A leucine juts from the first turn of a helix in the C-terminal helicase domain of human DDX59, a probable ATP-dependent RNA helicase. This domain is our target, and our binder is a nanobody that sits over the leucine and its neighbours.

The target sequence: NVRQIILWVEDPAKKKKLFEILNDKKLFKPPVLVFVDCKLGADLLSEAVQKITGLKSISIHSEKSQIERKNILKGLLEGDYEVVVSTGVLGRGLDLISVRLVVNFDMPSSMDEYVHQIGRVGRLGQNGTAITFINNNSKRLFWDIAKRVKPTGSILPPQLLNSP

The starting nanobody: QWQLVESGGGLVQAGGSLRLSCTASGFTISDLIFGWYRQTAGNEREWVAFILSSSITSYADSVKGRFTISRDNAKNTVYLQMNSLKPEDTAVYYCATVGRRGGRSFGYWGQGTPVTVSS

Backbone model:
């Protein structure tokens, strides 16, 4: 019950695409969790989200204390934040979080991480969406992504399918 | 090589002003978000301000109304205008951005420029 959408997005276009998703009334369903691959990137992107979209957004990563991380995630679930921008897997607290939308702004480096991140979508008995930005920088994972996503019926980008 | 170089720091009396510059070399800043951070000895770096590629800005509460961040893409430079300086603003100031190389994001930091505000 997790809809997995794979979008071909080159690195310079990722921010614009994220803002389009967050403004799309059909796709945007808070709470939203956005994954990025560096801590400074999470800080800067969360501020950009707030300023461009007006959504309440904050970052979470390993340089924040465990208490602060817990409070942020609690705030996301309680509506204090609509969007949280996070680096990777943040431990057991994150394992208990269920959101309506995940965006992998940066494709994770392994399929184990990908599966963990999309696993944050979908409360018990509810549907959710995971959107992942991909380009040639993740070519090593194309086979694994196709193998996982193709049976779900989602349309894969031609650039991924036509890759040698 | 990609580097950021801060300049413009120094000693100033309380109530004074300084303008910091952050000049990038080896890459173009036009599509990048920049932040200014500061650090006192023994403490973690504290966010001060950021500026989007579109020039929309945001500031920490402690500096709102006193500091202005701006960018000049033609000069590949980001600025921090610091007015009404207080002794509490004493710190080493760093500019920072996120760049992408080989499909991965990396944080880039300057070496820092010290600012001392005397009472």

Nobody has measured binding here: every structure and outcome is a computed prediction. Residues are numbered sequentially along each chain, without an antibody numbering scheme.

The leucine is target L40, and its helix runs on through L44, E47, A48, K51 and I52. Nearby lie the target's charged D11, K14, K15, D37 and D106. Each round makes substitutions in the template, meaning the best design so far.

## Round 1: CDR1 and CDR3

Consider I33E, R100Y and S105N. Do they raise, lower or preserve predicted binding? They lower it sharply. In the template, binder I33 rests against target K15 and L44, binder R100 forms salt bridges with target D11 and D106, and binder S105 touches target D37. The variant cannot be placed reliably, so we cannot say which loss matters.

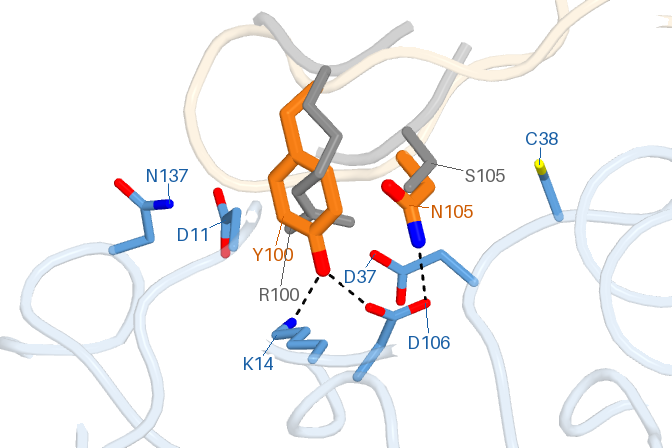
R100Y and S105N near target D11, K14, D37 and D106, with old side chains gray, new ones orange and target residues blue. The close-ups each come from a single predicted structure, whose polar contacts are dashed; the description keeps to bonds found in a majority of the models.

## Round 2: CDR2 and CDR3

Is it correct to expect F50Y, A96Y and R104H to outperform the template? No, predicted binding is far weaker, with no dependable pose. Binder F50 originally lies along target E47, A48 and K51, while binder R104 grazes target D37. Binder A96 meets target L40, where a tyrosine may be too bulky, though this round cannot isolate that effect.

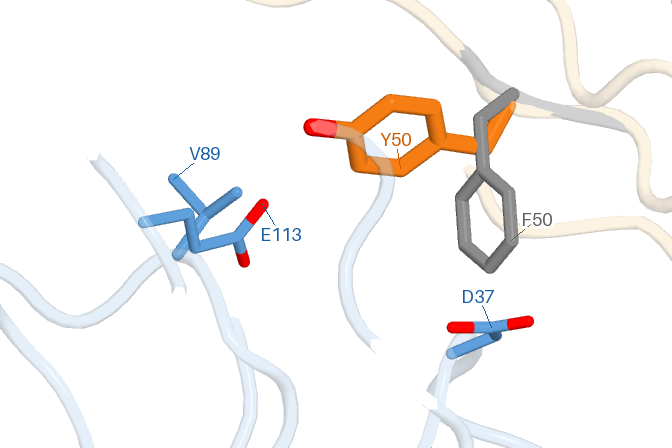
F50Y, with the old binder laid onto the new pose, beside target D37, V89 and E113.

## Round 3: Positions 100 and 107

What impact do R100Y and G107E have on binding strength? It is predicted to increase greatly. Binder R100 pairs with target D11 and D106, but also brings its positive charge close to target K14. The neutral tyrosine fits against all three and hydrogen-bonds to D106.

Binder G107 hardly reaches target L40, whereas glutamate contacts target C38 and L40 and hydrogen-bonds to the backbone of K39 and L40. The first turn of a helix has free backbone NH groups, which plausibly welcome a carboxylate. Either substitution could drive the gain, and both enter the template.

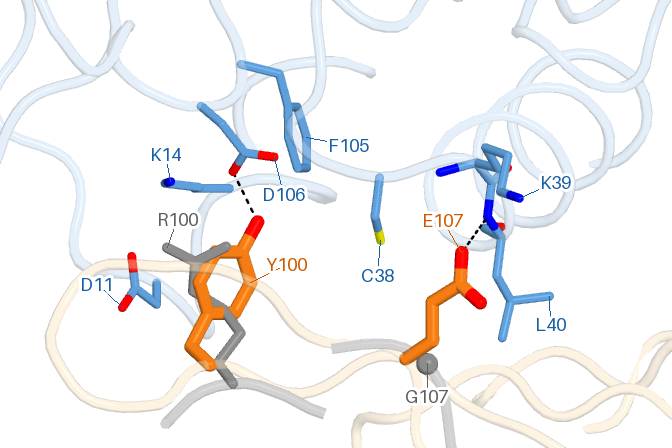
R100Y and G107E among target D11, K14, C38, K39, L40 and D106.

## Round 4: Positions 54, 98 and 107

Now take S54R, V98W and E107I. Does computed binding rise, fall or hold? It falls steeply, leaving no trustworthy pose. Isoleucine cannot make the side-chain hydrogen bonds of binder E107, and tryptophan may overfill the space binder V98 occupies beside target C38, L40 and G41. Binder S54 has only a glancing contact with target I52 to lose.

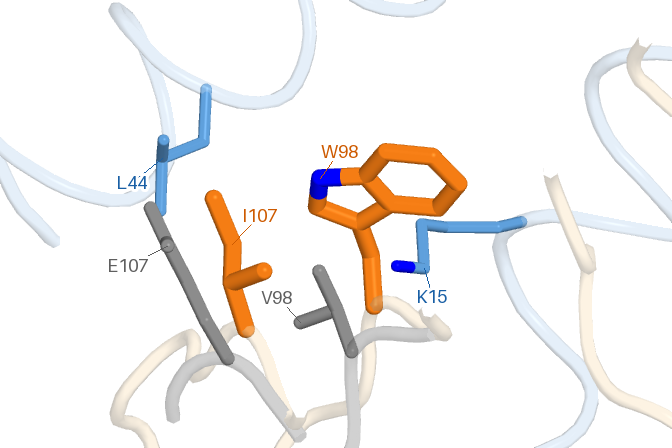
V98W and E107I near target K15 and L44, with the old binder overlaid on the new pose.

## Round 5: Positions 52, 100 and 106

Can we say that L52F, Y100R and F106Y beat the template? No, the variant is predicted to bind far less well. Binder F52 keeps target A48 but trades I52 for E47 and K51. Binder R100 recovers its salt bridges along with its like-charged neighbour, target K14, and binder Y106 finds no steady partner. Binder D31 and I33 also lose hold of target K15. The arginine is a reasonable suspect, but it does not arrive alone.

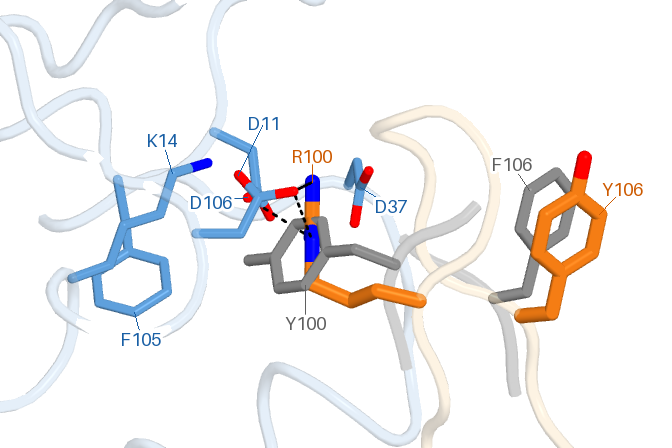
Y100R and F106Y beside target D11, K14, D37 and D106.

## Round 6: A shorter acid

How does E107D alone affect binding strength? Predicted strength drops heavily, and the binder's placement becomes uncertain. Aspartate keeps the charge but is one methylene shorter. We can infer that, in this template, reaching the backbone of target K39 and L40 depends on length as well as charge.

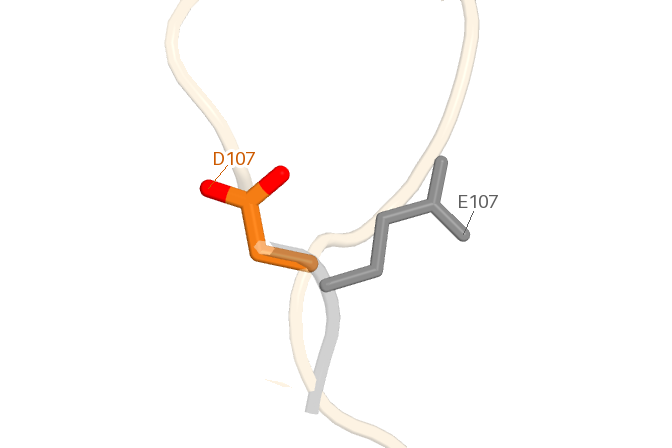
E107D, with the old binder laid onto the new pose and no target residue close enough to draw.

## Round 7: Positions 31, 96 and 104

Consider D31Y, A96I and R104N. Do they strengthen, weaken or preserve modelled binding? They weaken it greatly, and no reliable pose emerges. In the template, binder D31 hydrogen-bonds through its backbone to target K15, binder A96 brushes target L40, and binder R104 forms a salt bridge with target D37. Asparagine gives up that charge pairing and isoleucine may crowd the leucine, but we cannot separate the effects.

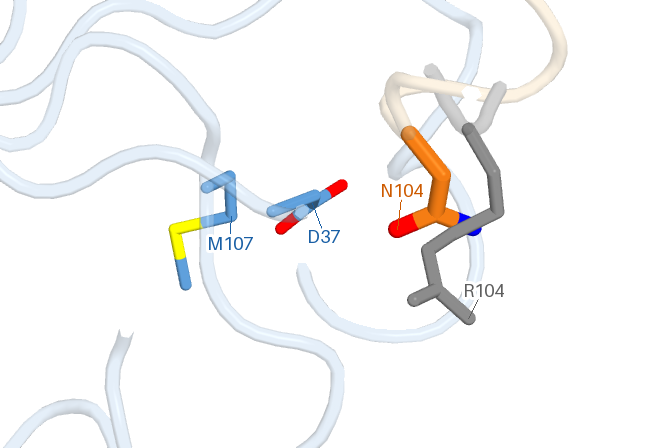
R104N near target D37 and M107.

## Round 8: A ring at 107

Should we expect E107F to outperform the template? No, its computed binding is far poorer, with no settled placement. Phenylalanine could in principle cover target C38 and L40, but its ring cannot replace glutamate's hydrogen bonds. Hydrophobic bulk appears to be a poor substitute here.

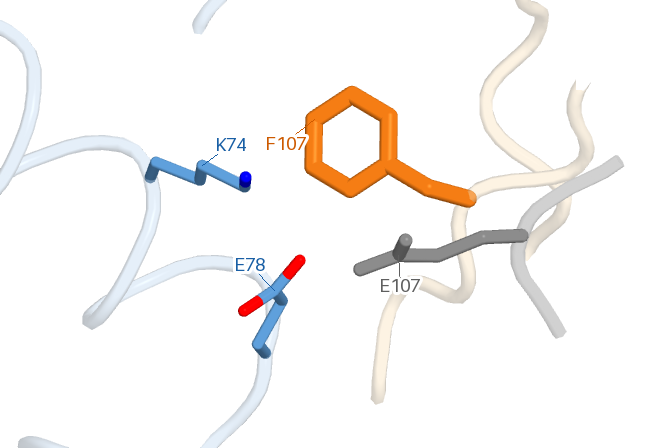
E107F near target K74 and E78, with the old binder superimposed on the new pose.

## Round 9: Positions 33, 52 and 107

What do I33D, L52F and E107D do to binding strength? They increase it slightly in the prediction, and all three join the template. Binder D33 keeps isoleucine's contacts with target K15 and L44 and adds a salt bridge to that lysine. Binder F52 lies across target L44, E47 and A48, where leucine meets A48 and I52. Binder D107 bonds to the backbone of target L40 but no longer K39.

Since E107D alone is so costly in round 6, one or both of its companions apparently compensate.

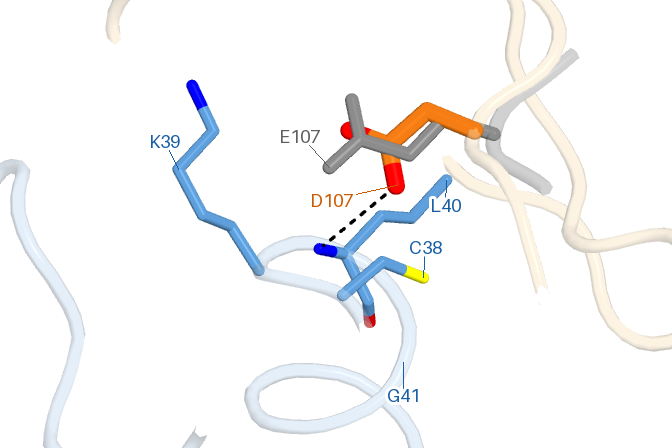
E107D beside target C38, K39, L40 and G41.

## Round 10: Positions 50, 52 and 105

Take F50R, F52Y and S105Y. Does expected binding go up, go down or stay level? It goes far down, without a credible pose. The template's F50 and F52 together cover target D43, L44, E47 and A48, and more polar side chains may suit that surface less well. Tyrosine also replaces binder S105, which hydrogen-bonds to target D106, so the cause stays open.

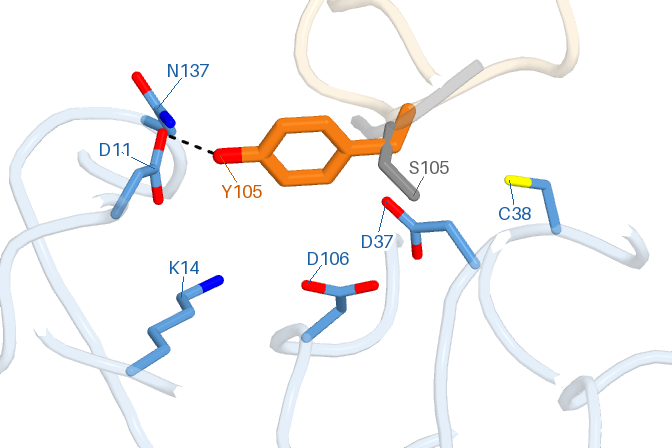
S105Y near target D11, K14, D37 and D106.

## Round 11: Positions 105 and 107

Is it fair to say that S105L with D107E improves on the template? No, predicted binding is much weaker, and the pose is unreliable. Leucine lacks the hydroxyl that binder S105 offers target D106. Glutamate at binder position 107 fits the start of the target helix in round 3, so suspicion leans toward the leucine, though the pair cannot settle it.

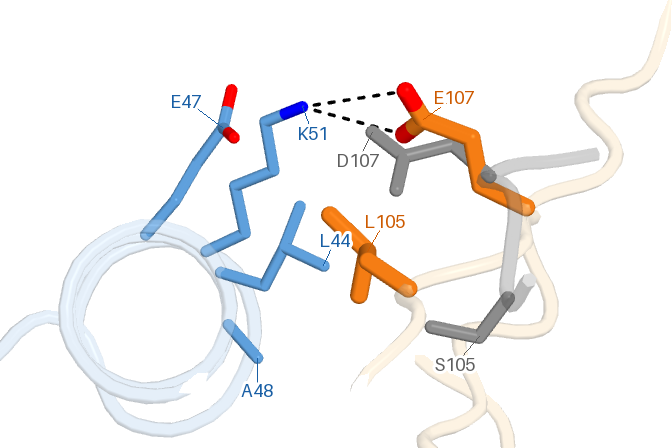
S105L and D107E near target L44, E47, A48 and K51, with the old binder laid onto the new pose.

## Round 12: Positions 100 and 103

What is the impact of Y100H and G103R? Computed binding strength decreases. Binder H100 only skims target D11 and lacks tyrosine's hydrogen bond to target D106. Unlike the glycine it replaces, binder R103 bonds to the backbone of target N136 and N137, but it also approaches the like charge of target R140. Meanwhile, binder R104 loses its salt bridge to target D37. The losses seem to outweigh the new bonds.

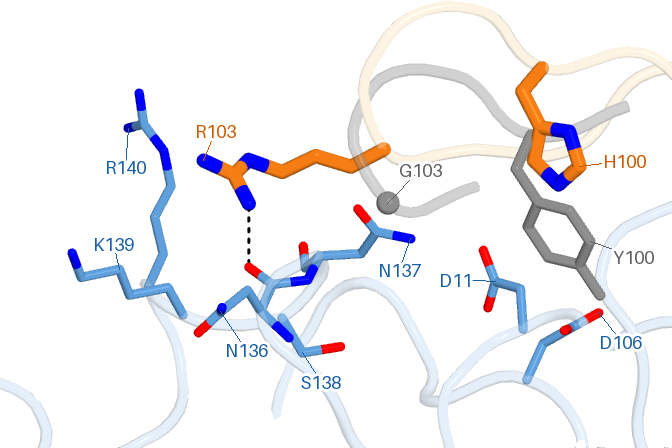
G103R and Y100H among target D11, D106, N136, N137 and R140.

## Round 13: An amide at 31

Consider D31N. Does it raise, lower or preserve predicted binding? It roughly preserves it, and the template stays. Neither side chain has a steady target partner, which may be why the charge matters little. Binder D107 loses its contact with target C38 and its bond to L40, and the contacts do not explain why that costs so little.

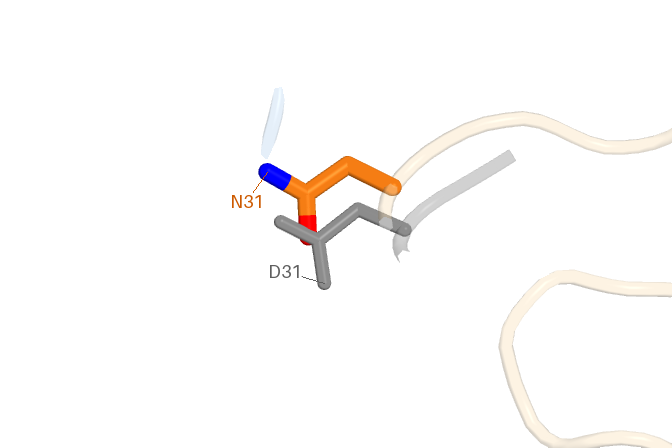
D31N, with no target residue near enough to draw.

## Round 14: An amide at 105

Would S105N be expected to outperform the template? No, the two are about level in predicted binding, so serine stays. Binder N105 retains serine's hydrogen bonds to target D37 and D106 and adds another to D37. Binder Y100, however, leaves target D11 and D106 for N137. These changes may cancel.

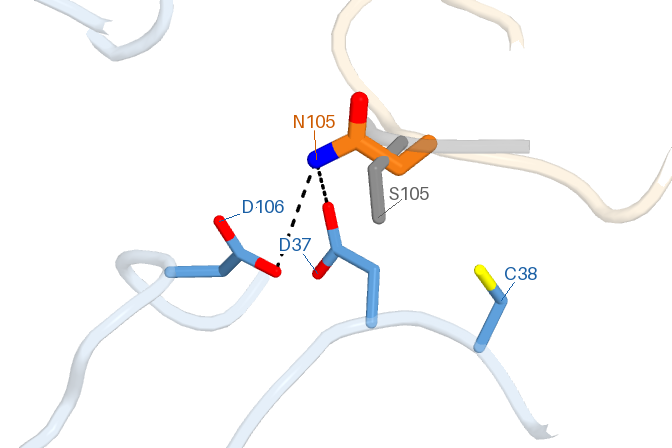
S105N beside target D37, C38 and D106.

## Round 15: Across the CDRs

How do D31G, I56T and S105L change binding strength? The prediction is a large decrease, with no convincing placement. Binder D31 has no steady contact to lose, although glycine could loosen its loop. Threonine offers less hydrophobic surface than binder I56 presents to target K51 and I52, and leucine again removes the hydroxyl of binder S105. Any of these could contribute.

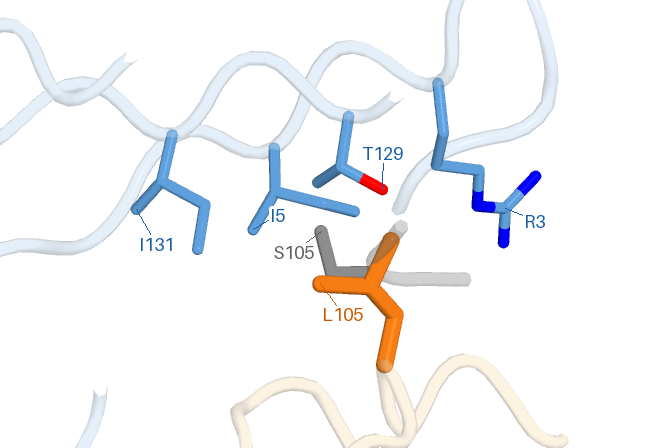
S105L near target R3, I5, T129 and I131, with the old binder overlaid on the new pose.

## Round 16: Positions 58, 100 and 106

Now consider S58E, Y100H and F106L. Is modelled binding stronger, weaker or unchanged? It is far weaker. Binder S58 hydrogen-bonds to target E47, whereas glutamate sets a negative charge beside that acid, perhaps offsetting its new salt bridge with target K51. Binder H100 bonds to target D11 instead of D106, and binder position 106 grazes target C38 either way. Both variants with H100 lose ground, but neither tests it alone.

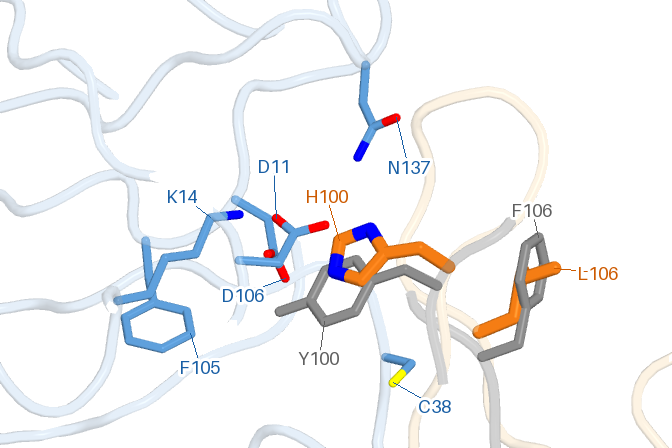
Y100H and F106L near target D11, K14, C38 and D106.

## Round 17: Positions 34 and 105

Is it correct that F34L with S105A surpasses the template? No, computed binding is on par, and neither is kept. Binder position 34 only brushes target L44, before and after. Binder A105 loses the hydrogen bond to target D106, but rests against target D37 and keeps its backbone bond there. Serine's hydroxyl therefore looks dispensable, at least in this pairing.

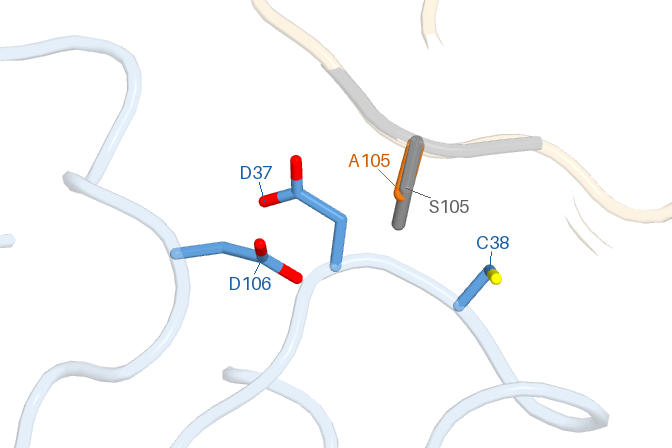
S105A beside target D37, C38 and D106.

## Round 18: A longer acid

What effect does D107E have by itself? Predicted binding strength increases, and the substitution enters the template. Both acids contact target C38 and L40, but glutamate bonds to the backbone of K39 as well as L40. Its extra reach is the likely reason, in agreement with round 6. This also points to S105L as the source of the drop in round 11.

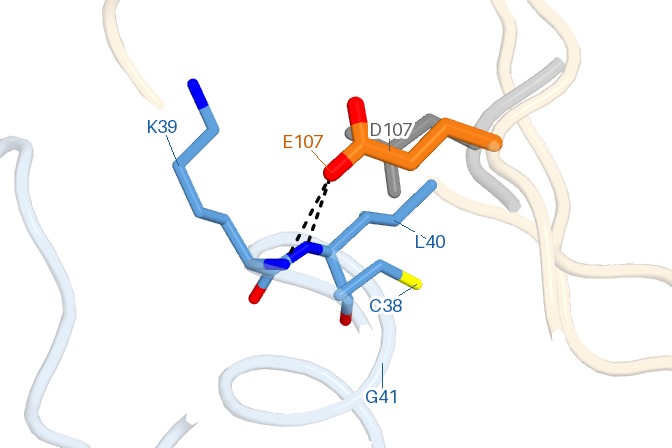
D107E beside target C38, K39, L40 and G41.

## Round 19: A pair of leucines

Consider F34L and S105L. Do they raise, lower or preserve expected binding? They leave it about the same, and the template stands. Binder L105 loses serine's bond to target D106, but keeps the backbone bond to target D37 and nestles against D37 and C38. Binder L34 has no steady contact, while binder R45 gains a salt bridge to target E63 near the like charge of target K39.

This variant differs from the far poorer one in round 11 only by F34L, and the contacts do not explain the gap.

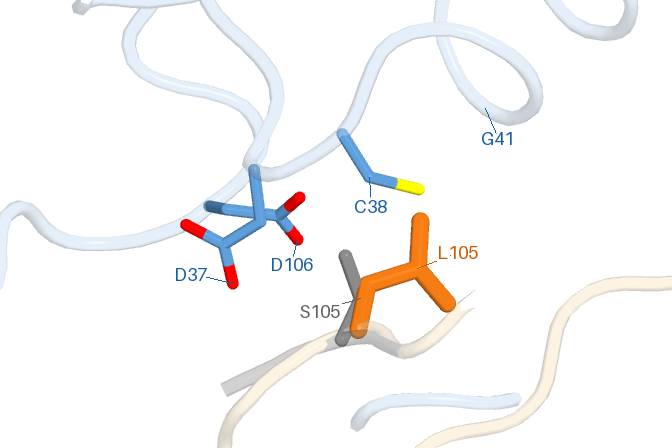
S105L among target D37, C38, G41 and D106.

## What the target wants

The best design overall comes from round 18. It carries I33D, L52F, R100Y and G107E, and is predicted to bind far better than the start, with a confidently modelled interface.

Its sequence: QWQLVESGGGLVQAGGSLRLSCTASGFTISDLDFGWYRQTAGNEREWVAFIFSSSITSYADSVKGRFTISRDNAKNTVYLQMNSLKPEDTAVYYCATVGYRGGRSFEYWGQGTPVTVSS

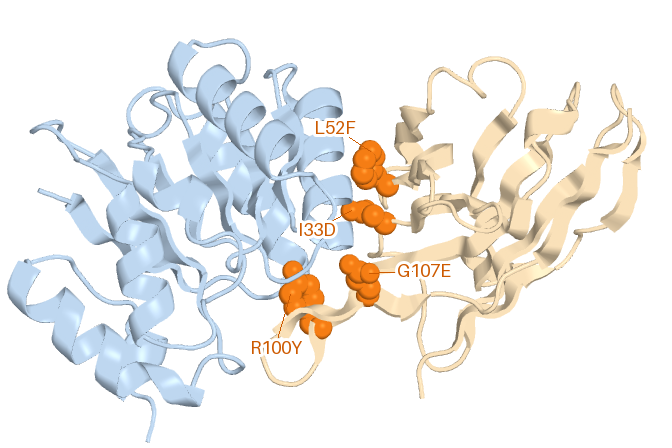
The final complex, with the target pale blue, the binder pale orange and side chains that differ from the start as orange spheres.

The predictions most clearly favor glutamate at binder position 107, where it reaches the backbone of target K39 and L40. Single substitutions rank it above both aspartate and phenylalanine. Binder Y37 and V98 also surround target L40. Variants that enlarge binder A96 or V98 fare badly, although always alongside other changes.

Along the rest of that helix, the favored design lays binder F50 and F52 over target L44 and its neighbours, sets binder I56 against target K51, and offers target E47 a small, neutral hydrogen-bond partner in binder S58. Binder D33 pairs with target K15, and binder R104 with target D37. For the mixed charges of target D11, K14 and D106, the predictions lean toward tyrosine at binder position 100 over arginine or histidine. These preferences rest on combined substitutions, so they are less certain.

Binder position 31 tolerates asparagine. Binder position 105 holds target D37 through its backbone and accepts several side chains, though bulky ones are unreliable. Overall, the predictions favor keeping the glutamate's reach, and they suggest avoiding both crowding around target L40 and new charges that land beside their own kind.